This site on a helix-turn-helix protein from Providencia poses a mixed chemical problem: acidic and amide side chains lie beside exposed hydrophobic ones, across both helices and loops. An antibody Fv has to cover the greasy patches while replacing the hydrogen bonds that polar groups otherwise make with water.

Target: MTLGNRVKQRRKLLGYTQYVLAKQIGLTQQAINRIESDAISRPRFILELAQVLECDPEWLLKGPLVLTKD

Starting Fv: VH: QVQLQQSGPELEKPGASVKISCKASGYTFTNYNVNWVKQSHGKSLEWIGLILTYIDKASYNQKFRGKATLTVDKSSSTAYMDLLSLTSEDSAVYFCARIRGPSIALAYWGSGTPVTVSS VL: DIELTQSPAIMSASPGEKVTMTCSASSSVNRIHWYQQKSGTSPKRWIYDTSNLASGVPGRFSGSGSGNSYSLTISSVEAEDDATYYCQQKYYGLMTFGSGTKVEIK

Predicted complex (target, then binder):
Amino acid sequence: MTLGNRVKQRRKLLGYTQYVLAKQIGLTQQAINRIESDAISRPRFILELAQVLECDPEWLLKGPLVLTKD
Amino acid sequence: QVQLQQSGPELEKPGASVKISCKASGYTFTNYNVNWVKQSHGKSLEWIGLILTYIDKASYNQKFRGKATLTVDKSSSTAYMDLLSLTSEDSAVYFCARIRGPSIALAYWGSGTPVTVSS
Amino acid sequence: DIELTQSPAIMSASPGEKVTMTCSASSSVNRIHWYQQKSGTSPKRWIYDTSNLASGVPGRFSGSGSGNSYSLTISSVEAEDDATYYCQQKYYGLMTFGSGTKVEIK
């Protein structure tokens, strides 16, 4: 699973459209679409994305192989 | 070890305000939101809202808008909840809680802060 | 708002019995999470994302469901399972909990 796939999966889990997610971060819907399609390899907003998507920022960035130590 | 240490029990009179703290340790505070949950005596759990600790922005259950105010102090890794204009219906145990991993389920819970509003 | 209705509100069981409780959503949801709470303590994450057991949860617990209807099953109850179980969901920025199922072990 890619970063873009995790963003899309989490957004859908929360019931957000790309537009709604974009508004909460101060991005355009097109920017969210580019993130979700992996067209942007290094999103500047990883912490903001993780907080609005309510998930672990390291999981969002790196996937299930790297989790924040509990 | 992840810990959420809450302030102690509160006894207040109607019309007063109270501020509850939730001090986080064992993790990078600004990496995770802090959720707040109310449990009235012998009743179900009610989600109050959460605070986005990095962005410093609160999101509320509409039921609690005007009743609760969520804030953070990033330098002390502490989340706060103010309850305003207390009534007997605000008597409850209040929890802070945090997710773990990819799930939205609340994995780490504080021990709870009892608030009693006398009549 | 999505309401979660848990059934039954209270149940009794003898050790070794199979127990099933339900959580019904007023609208379709993607996932349900379950918490165990014993009197005087904080809730514990028990089952997350419908069917995943939290660390330390005994294998006799299972979760299932989709859409509007979800369940928690204990295949053979034990005395330590005496607790209240709450379901939970989050959708469109609103987290809600069910009213709880209190399990009393005889």
């Amino acid at each position: 699973m890619t970063l873009g796939n995790r963003v899309k999966q989490r957004r859908k889990l929360l019931g957000y459209t790309q537009y709604v997610l974009a508004k909460q971060i101060g991005l355009t819907q097109q920017a969210i679409n580019r993130i979700e399609s992996d067209a942007i390899s290094r999103p500047r907003f990883i912490l903001e994305l993780a907080q609005v998507l309510e998930c672990d920022p390291e999981w969002l960035l790196k996937g299930p192989l790297v989790l924040t130590k509990d | 070890q992840v810990q959420l240490q809450q302030s102690g029990p509160e006894l207040e009179k109607p019309g007063a305000s109270v501020k509850i703290s939730c001090k986080a340790s064992g993790y990078t505070f600004t990496n995770y939101n802090v959720n707040w949950v109310k449990q009235s005596h012998g009743k179900s759990l009610e989600w109050i809202g959460l605070i986005l600790t990095y962005i410093d922005k609160a999101s509320y259950n509409q039921k609690f808008r005007g009743k609760a105010t969520l804030t953070v102090d990033k330098s002390s890794s502490t989340a706060y909840m103010d309850l305003l204009s207390l009534t007997s219906e605000d008597s409850a145990v209040y929890f802070c809680a945090r997710i773990r991993g990819p799930s939205i389920a609340l994995a780490y819970w504080g021990s709870g802060t009892p608030v009693t509003v006398s009549s | 708002d999505i309401e979660l209705t848990q059934s039954p509100a209270i149940m009794s069981a003898s050790p070794g019995e199979k127990v099933t409780m339900t959580c019904s959503a007023s609208s379709s949801v993607n996932r349900i999470h379950w918490y165990q709470q014993k009197s005087g303590t904080s809730p514990k994450r028990w089952i997350y994302d419908t069917s995943n057991l939290a660390s330390g949860v005994p294998g006799r617990f299972s979760g299932s469901g989709s859409g509007n209807s979800y369940s928690l099953t204990i295949s053979s109850v034990e005395a330590e399972d005496d607790a209240t179980y709450y379901c939970q969901q989050k959708y469109y920025g609103l987290m809600t909990f069910g009213s709880g199922t209190k399990v009393e072990i005889k």

Numbering is sequential along each chain. All structures and binding effects here are computed, and none is an experimental result.

## Variant 1: two tyrosines

Heavy-chain Asn33Tyr + Pro102Tyr replaces a CDR-H1 asparagine that hydrogen-bonds to target Gln51 and a CDR-H3 proline touching target Arg10 and Trp59. The pair ranks far worse than the start. The model cannot place the complex reliably, so contacts offer no explanation.

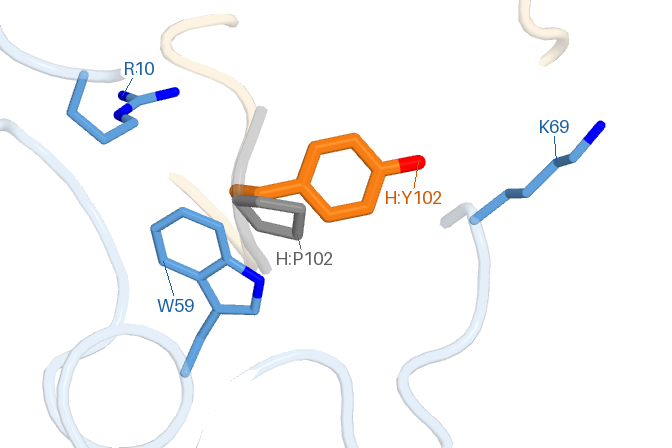
Heavy-chain Pro102Tyr, old side chain gray and new orange, with target Arg10, Trp59 and Lys69 in blue. Only one of the repeated predictions is pictured each time, with dashes for its possible hydrogen bonds; only those that persist from model to model count as bonds in the text.

## Variant 2: proline and valine

Heavy-chain Asn33Pro + Ile55Val alters two hydrogen-bond partners of target Gln51; Ile55, in CDR-H2, also rests on target Glu48. This is predicted to weaken binding. Both positions keep their packing but lose their bonds to Gln51, a plausible cost. Proline has no donor to offer.

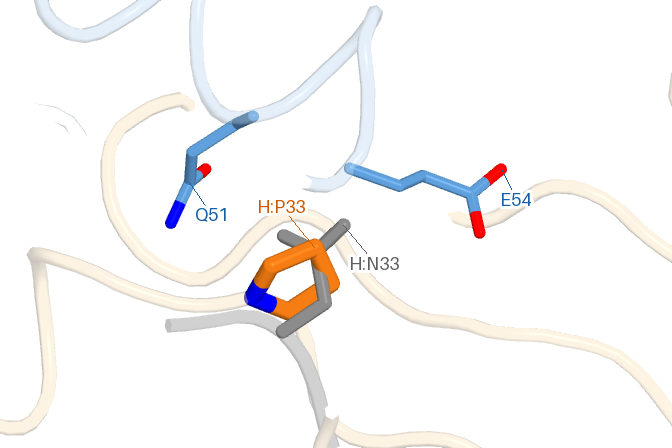
Heavy-chain Asn33Pro with target Gln51 and Glu54.

## Variant 3: tryptophan in CDR-H2

Heavy-chain Ile55Trp changes only the isoleucine beside target Glu48 and Gln51. It comes out behind in the prediction. Tryptophan reaches target Ile25 but, like valine, loses the backbone bond to Gln51, suggesting that isoleucine's shape helps position the loop.

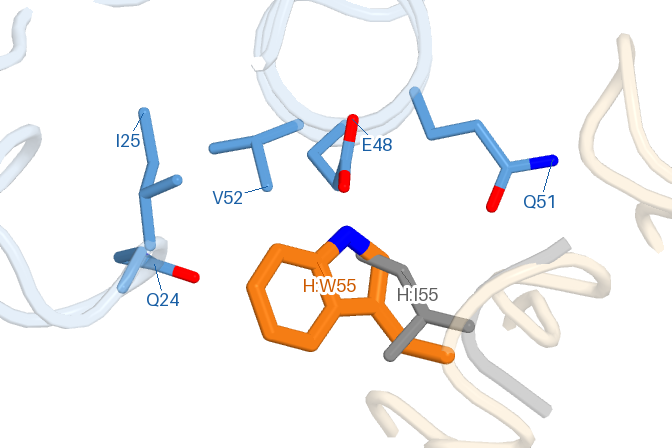
Heavy-chain Ile55Trp with target Ile25, Glu48 and Gln51.

## Variant 4: methionine in CDR-H3

Heavy-chain Pro102Met replaces the proline that lies against target Trp59 and bonds through its backbone to target Arg10. The modelled interface improves, making this the best design so far. Methionine keeps both contacts and adds packing against target Arg10 and Cys55. Its flexible chain probably fills the space better, although CDR-H1 loses contact with target Asp56 and Pro57.

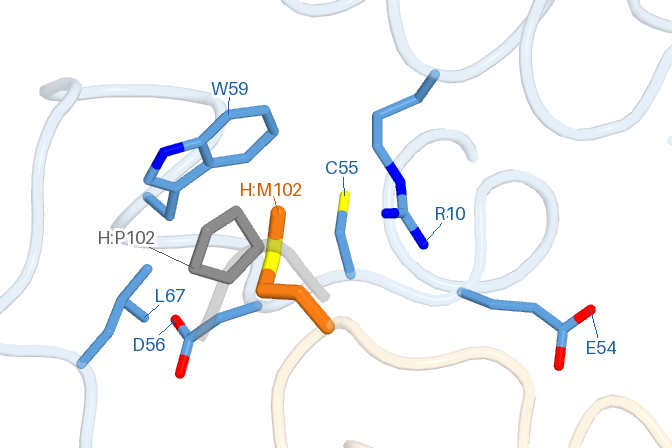
Heavy-chain Pro102Met with target Arg10, Cys55 and Trp59.

## Variant 5: phenylalanine in CDR-L3

Light-chain Tyr91Phe removes the hydroxyl from a ring touching target Gly15. Predicted binding is essentially unchanged, and tyrosine stays. Phenylalanine covers target Leu14 and Gly15, so the hydroxyl seems dispensable.

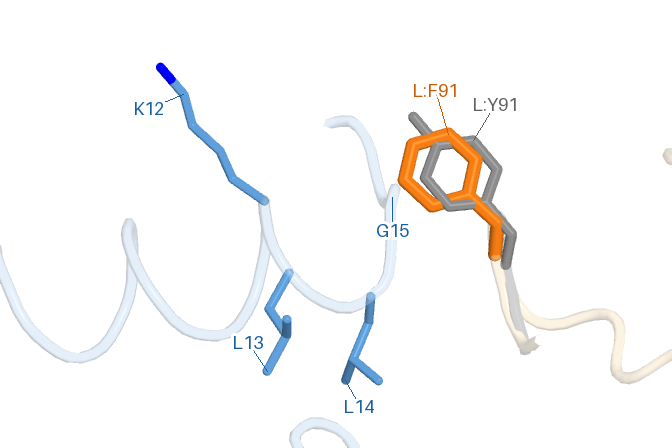
Light-chain Tyr91Phe with target Leu14 and Gly15.

## Variant 6: aromatics in both chains

Heavy-chain Arg100Tyr + light-chain Tyr91Phe alters a CDR-H3 residue salt-bridged to target Asp70, along with the ring on target Gly15. The combination is computed to be unfavorable. Tyr100 bonds to Asp70's backbone but cannot pair with its charge. Since Tyr91Phe alone is neutral, losing arginine is the likelier cause.

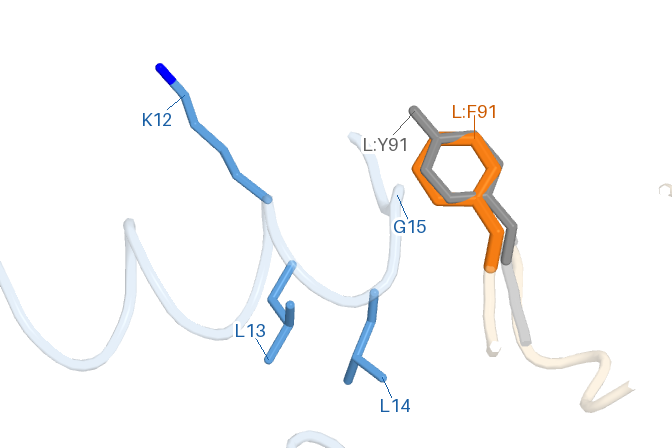
Light-chain Tyr91Phe beside target Lys12 through Gly15.

## Variant 7: arginine and glutamine

In heavy-chain Gly101Arg + light-chain Arg31Gln, the original CDR-H3 glycine only grazes target Glu54, while the CDR-L1 arginine leans on target Leu13. The pair comes out ahead in the prediction, and both are carried forward.

Heavy-chain Arg101 forms a salt bridge and a backbone hydrogen bond with target Asp56, plus bonds to target Thr68 and Asp70. The next two loop residues also gain backbone bonds to Asp70, whereas light-chain Gln31 hardly reaches Leu13. Arginine plausibly ties this acidic region together, though neither mutation is tested alone.

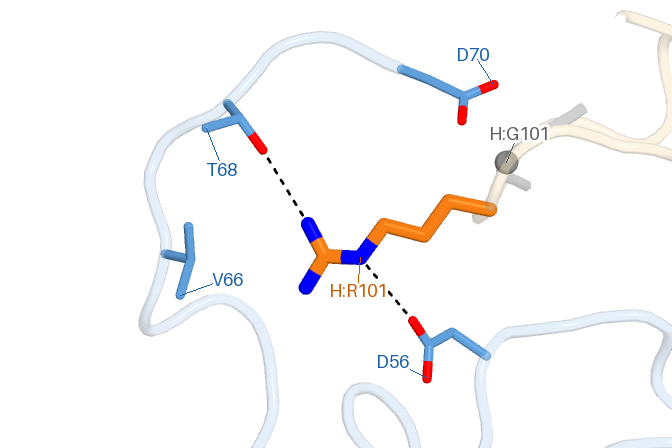
Heavy-chain Gly101Arg with target Asp56, Thr68 and Asp70.

## Variant 8: asparagine in CDR-H3

Heavy-chain Ser103Asn enlarges a residue whose backbone bonds to target Asp70. It ranks worse than the best design so far. Asparagine finds no stable contact, and heavy-chain Arg101 and Met102 each lose a backbone bond. This loop conformation may need a small residue here.

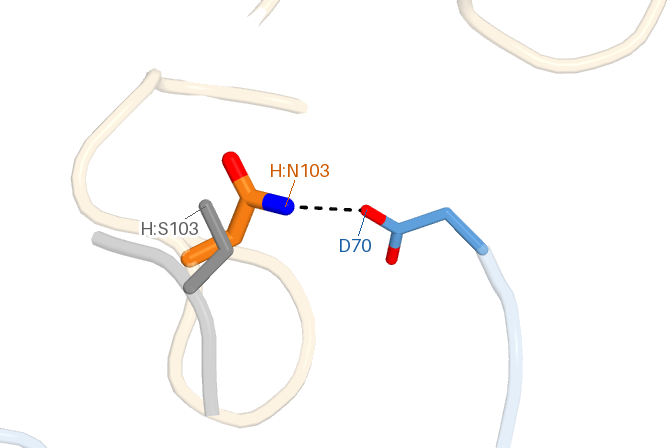
Heavy-chain Ser103Asn with target Asp70.

## Variant 9: lysine and arginine

Heavy-chain Arg100Lys + Ser103Arg changes two neighbors of target Asp70, with Arg100 now also bonding to target Lys69's backbone. The modelled interface deteriorates. Lysine makes a salt bridge to Asp70, but Arg103 merely brushes target Leu67 and Thr68. The same neighboring backbone bonds vanish as with asparagine, perhaps outweighing the new charge pair.

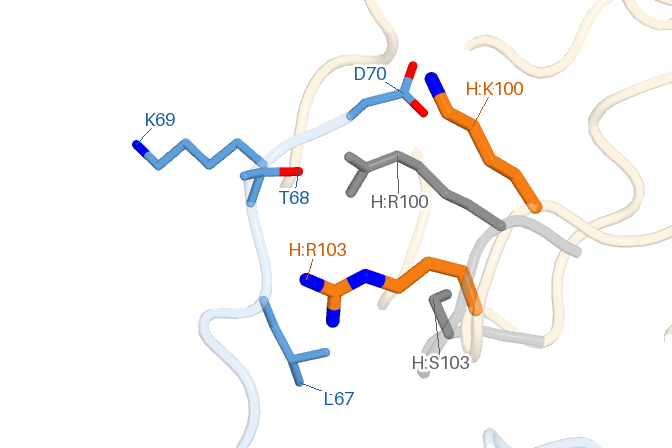
Heavy-chain Arg100Lys + Ser103Arg with target Leu67 through Asp70.

## Variant 10: glutamate in CDR-H3

Heavy-chain Arg101Glu reverses the charge of the residue linking target Asp56, Thr68 and Asp70. It is predicted to weaken binding greatly. Glutamate keeps the backbone bond to Asp56 but puts two negative charges together, and the loop's backbone bonds to Asp70 disappear. Repulsion probably compounds the loss of arginine's contacts.

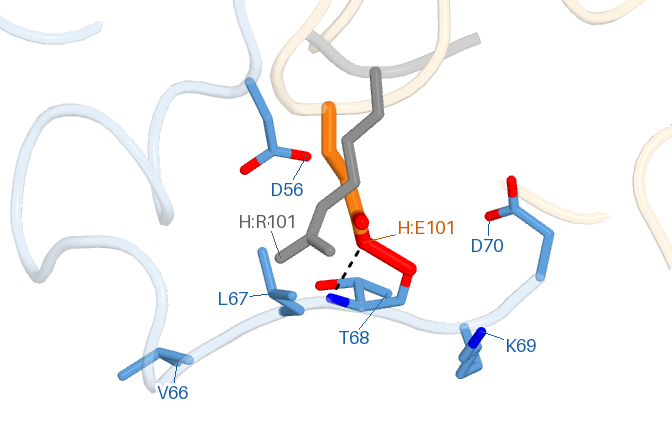
Heavy-chain Arg101Glu with target Asp56, Thr68 and Asp70.

## Variant 11: lysine and tryptophan

Heavy-chain Ser103Lys + light-chain Gln31Trp replaces the serine on target Asp70 and the glutamine skimming target Leu13. This comes out far behind in the prediction. Tryptophan settles against Leu13, while lysine has no lasting partner and the neighboring backbone bonds break again. That fits a size limit at heavy-chain 103, although tryptophan may contribute to the loss.

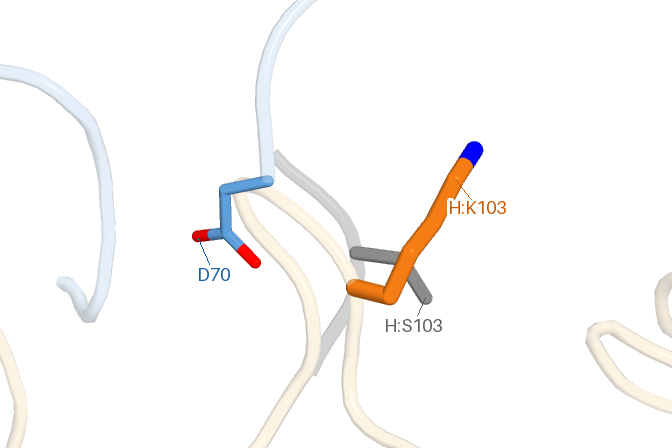
Heavy-chain Ser103Lys with target Asp70.

## Variant 12: two lysines

Heavy-chain Asn33Lys + Arg101Lys changes partners of target Gln51 and Asp56, respectively. The result is computed to be strongly unfavorable. Lys33 gains a salt bridge to target Glu54 but gives up the Gln51 hydrogen bonds, and Lys101 retains only a bond to target Thr68. Positive charge apparently cannot replace hydrogen-bond geometry, though the two effects cannot be separated.

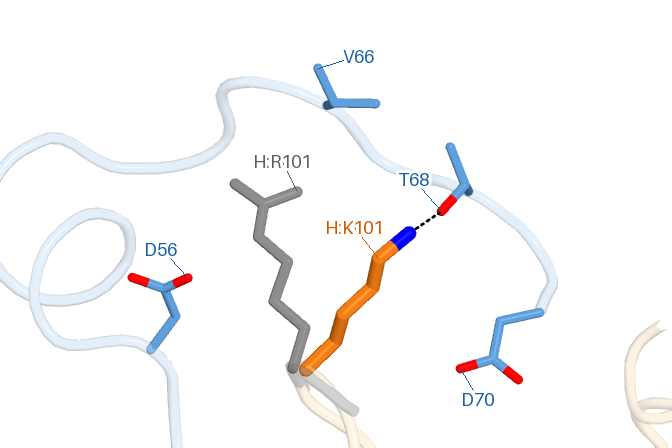
Heavy-chain Arg101Lys with target Asp56, Thr68 and Asp70.

## Variant 13: threonine and isoleucine

Heavy-chain Arg100Thr + light-chain Leu53Ile replaces the arginine on target Lys69 and Asp70 and a CDR-L2 leucine just reaching Lys69. It ranks worse. Threonine hydrogen-bonds to Asp70 and isoleucine makes no persistent contact. Heavy-chain Ser103 and light-chain Arg45 lose hydrogen bonds to Asp70, which may explain the decline.

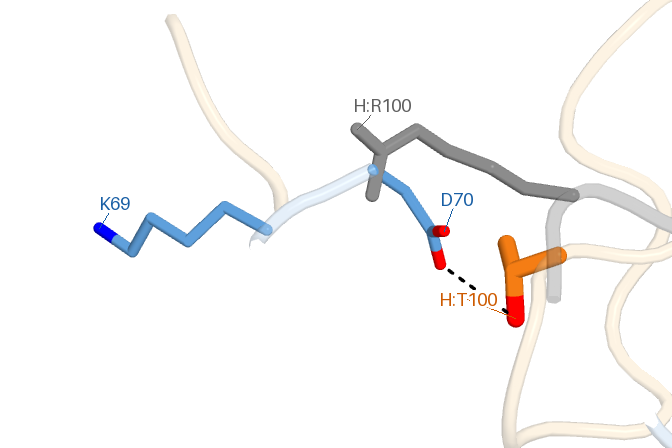
Heavy-chain Arg100Thr with target Lys69 and Asp70.

## Variant 14: lysine in CDR-H2

Heavy-chain Leu52Lys swaps out a leucine resting on target Gln51. It is predicted to strengthen binding and joins the best design so far. Lysine lies across target Gln51 and Val52 without forming a salt bridge. Its long hydrocarbon stem may supply packing while the charged tip stays solvated, though this small contact change is only a partial explanation.

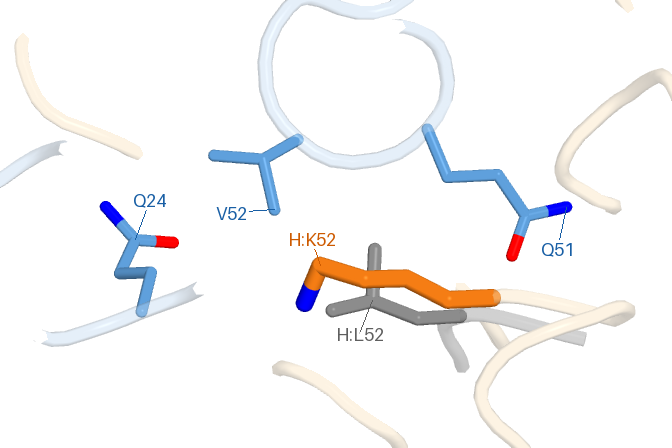
Heavy-chain Leu52Lys with target Gln24, Gln51 and Val52.

## Variant 15: arginine and proline

Heavy-chain Lys52Arg + Met102Pro changes the lysine on target Gln51 and Val52 and the methionine contacting target Arg10, Trp59 and Asp70. The modelled interface deteriorates sharply. Arginine keeps its packing and adds a bond to target Gln24, but proline retains only the Arg10 bond. Given variant 4, proline is the likelier liability, though arginine is not tested separately.

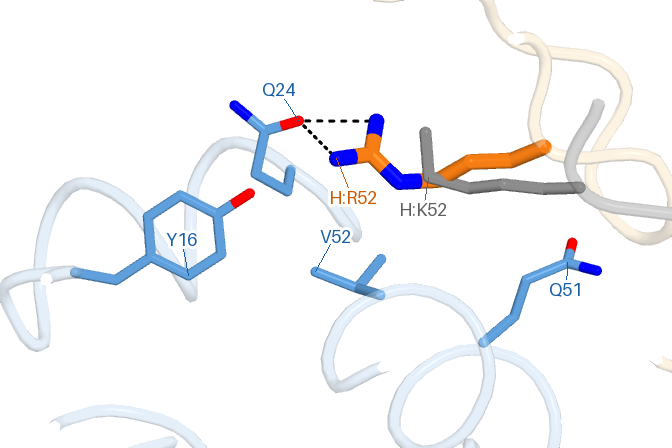
Heavy-chain Lys52Arg with target Gln24, Gln51 and Val52.

## Variant 16: tyrosine and asparagine

Heavy-chain Asn33Tyr + Arg100Asn replaces the asparagine bonded to target Gln51 and the arginine lying against target Asp70. It ranks far worse. Tyrosine bonds to the backbones of target Gln51 and Val52 but loses the bond to Gln51's side chain, and Asn100 scarcely reaches Asp70. Either loss could matter.

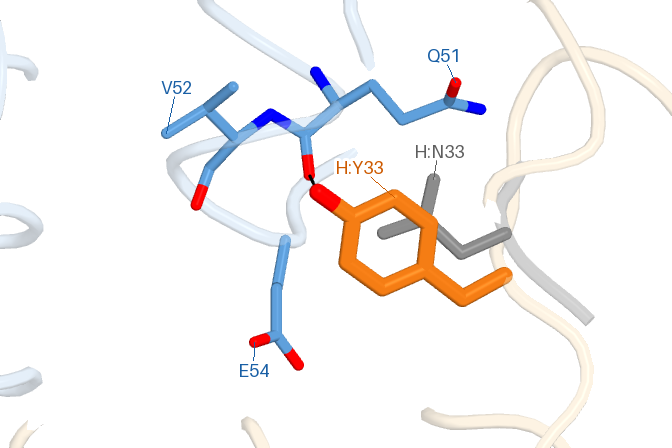
Heavy-chain Asn33Tyr with target Gln51, Val52 and Glu54.

The best design overall is variant 14, carrying heavy-chain Leu52Lys + Gly101Arg + Pro102Met and light-chain Arg31Gln. It ranks far better than the start, with a confidently predicted interface.

Final Fv: VH: QVQLQQSGPELEKPGASVKISCKASGYTFTNYNVNWVKQSHGKSLEWIGLIKTYIDKASYNQKFRGKATLTVDKSSSTAYMDLLSLTSEDSAVYFCARIRRMSIALAYWGSGTPVTVSS VL: DIELTQSPAIMSASPGEKVTMTCSASSSVNQIHWYQQKSGTSPKRWIYDTSNLASGVPGRFSGSGSGNSYSLTISSVEAEDDATYYCQQKYYGLMTFGSGTKVEIK

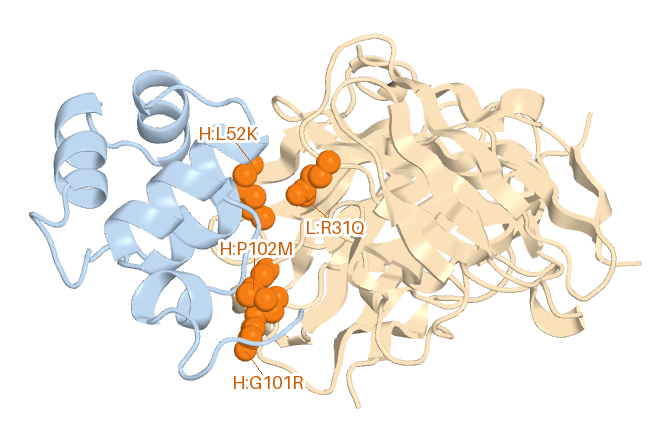
The whole final complex, with the target pale blue, the binder pale orange and mutated side chains as orange spheres.

The predictions favor a heavy-chain CDR-H3 fitted against target Asp56, Trp59 and Asp70: arginine at 100 and 101, flexible hydrophobic methionine at 102 and small serine at 103. Arg101's backbone bonds persist in the final model while its salt bridge does not, so loop placement probably matters alongside charge.

Around target Gln51, they favor heavy-chain Asn33 for hydrogen bonding and Lys52 and Ile55 for packing. Light-chain 91 accepts tyrosine or phenylalanine over target Leu14 and Gly15. Heavy-chain Thr53 and Tyr54 also bond to Gln51, and light-chain Lys90 pairs with target Glu54, but these positions are untested.

In the heavy chain, the predictions argue against an acid at 101, larger residues at 103, tryptophan at 55 and proline at 102. Replacing Asn33 or Arg100 also looks costly, although that evidence comes only from paired mutations. Added contacts seldom appear to repay the loss of existing hydrogen bonds.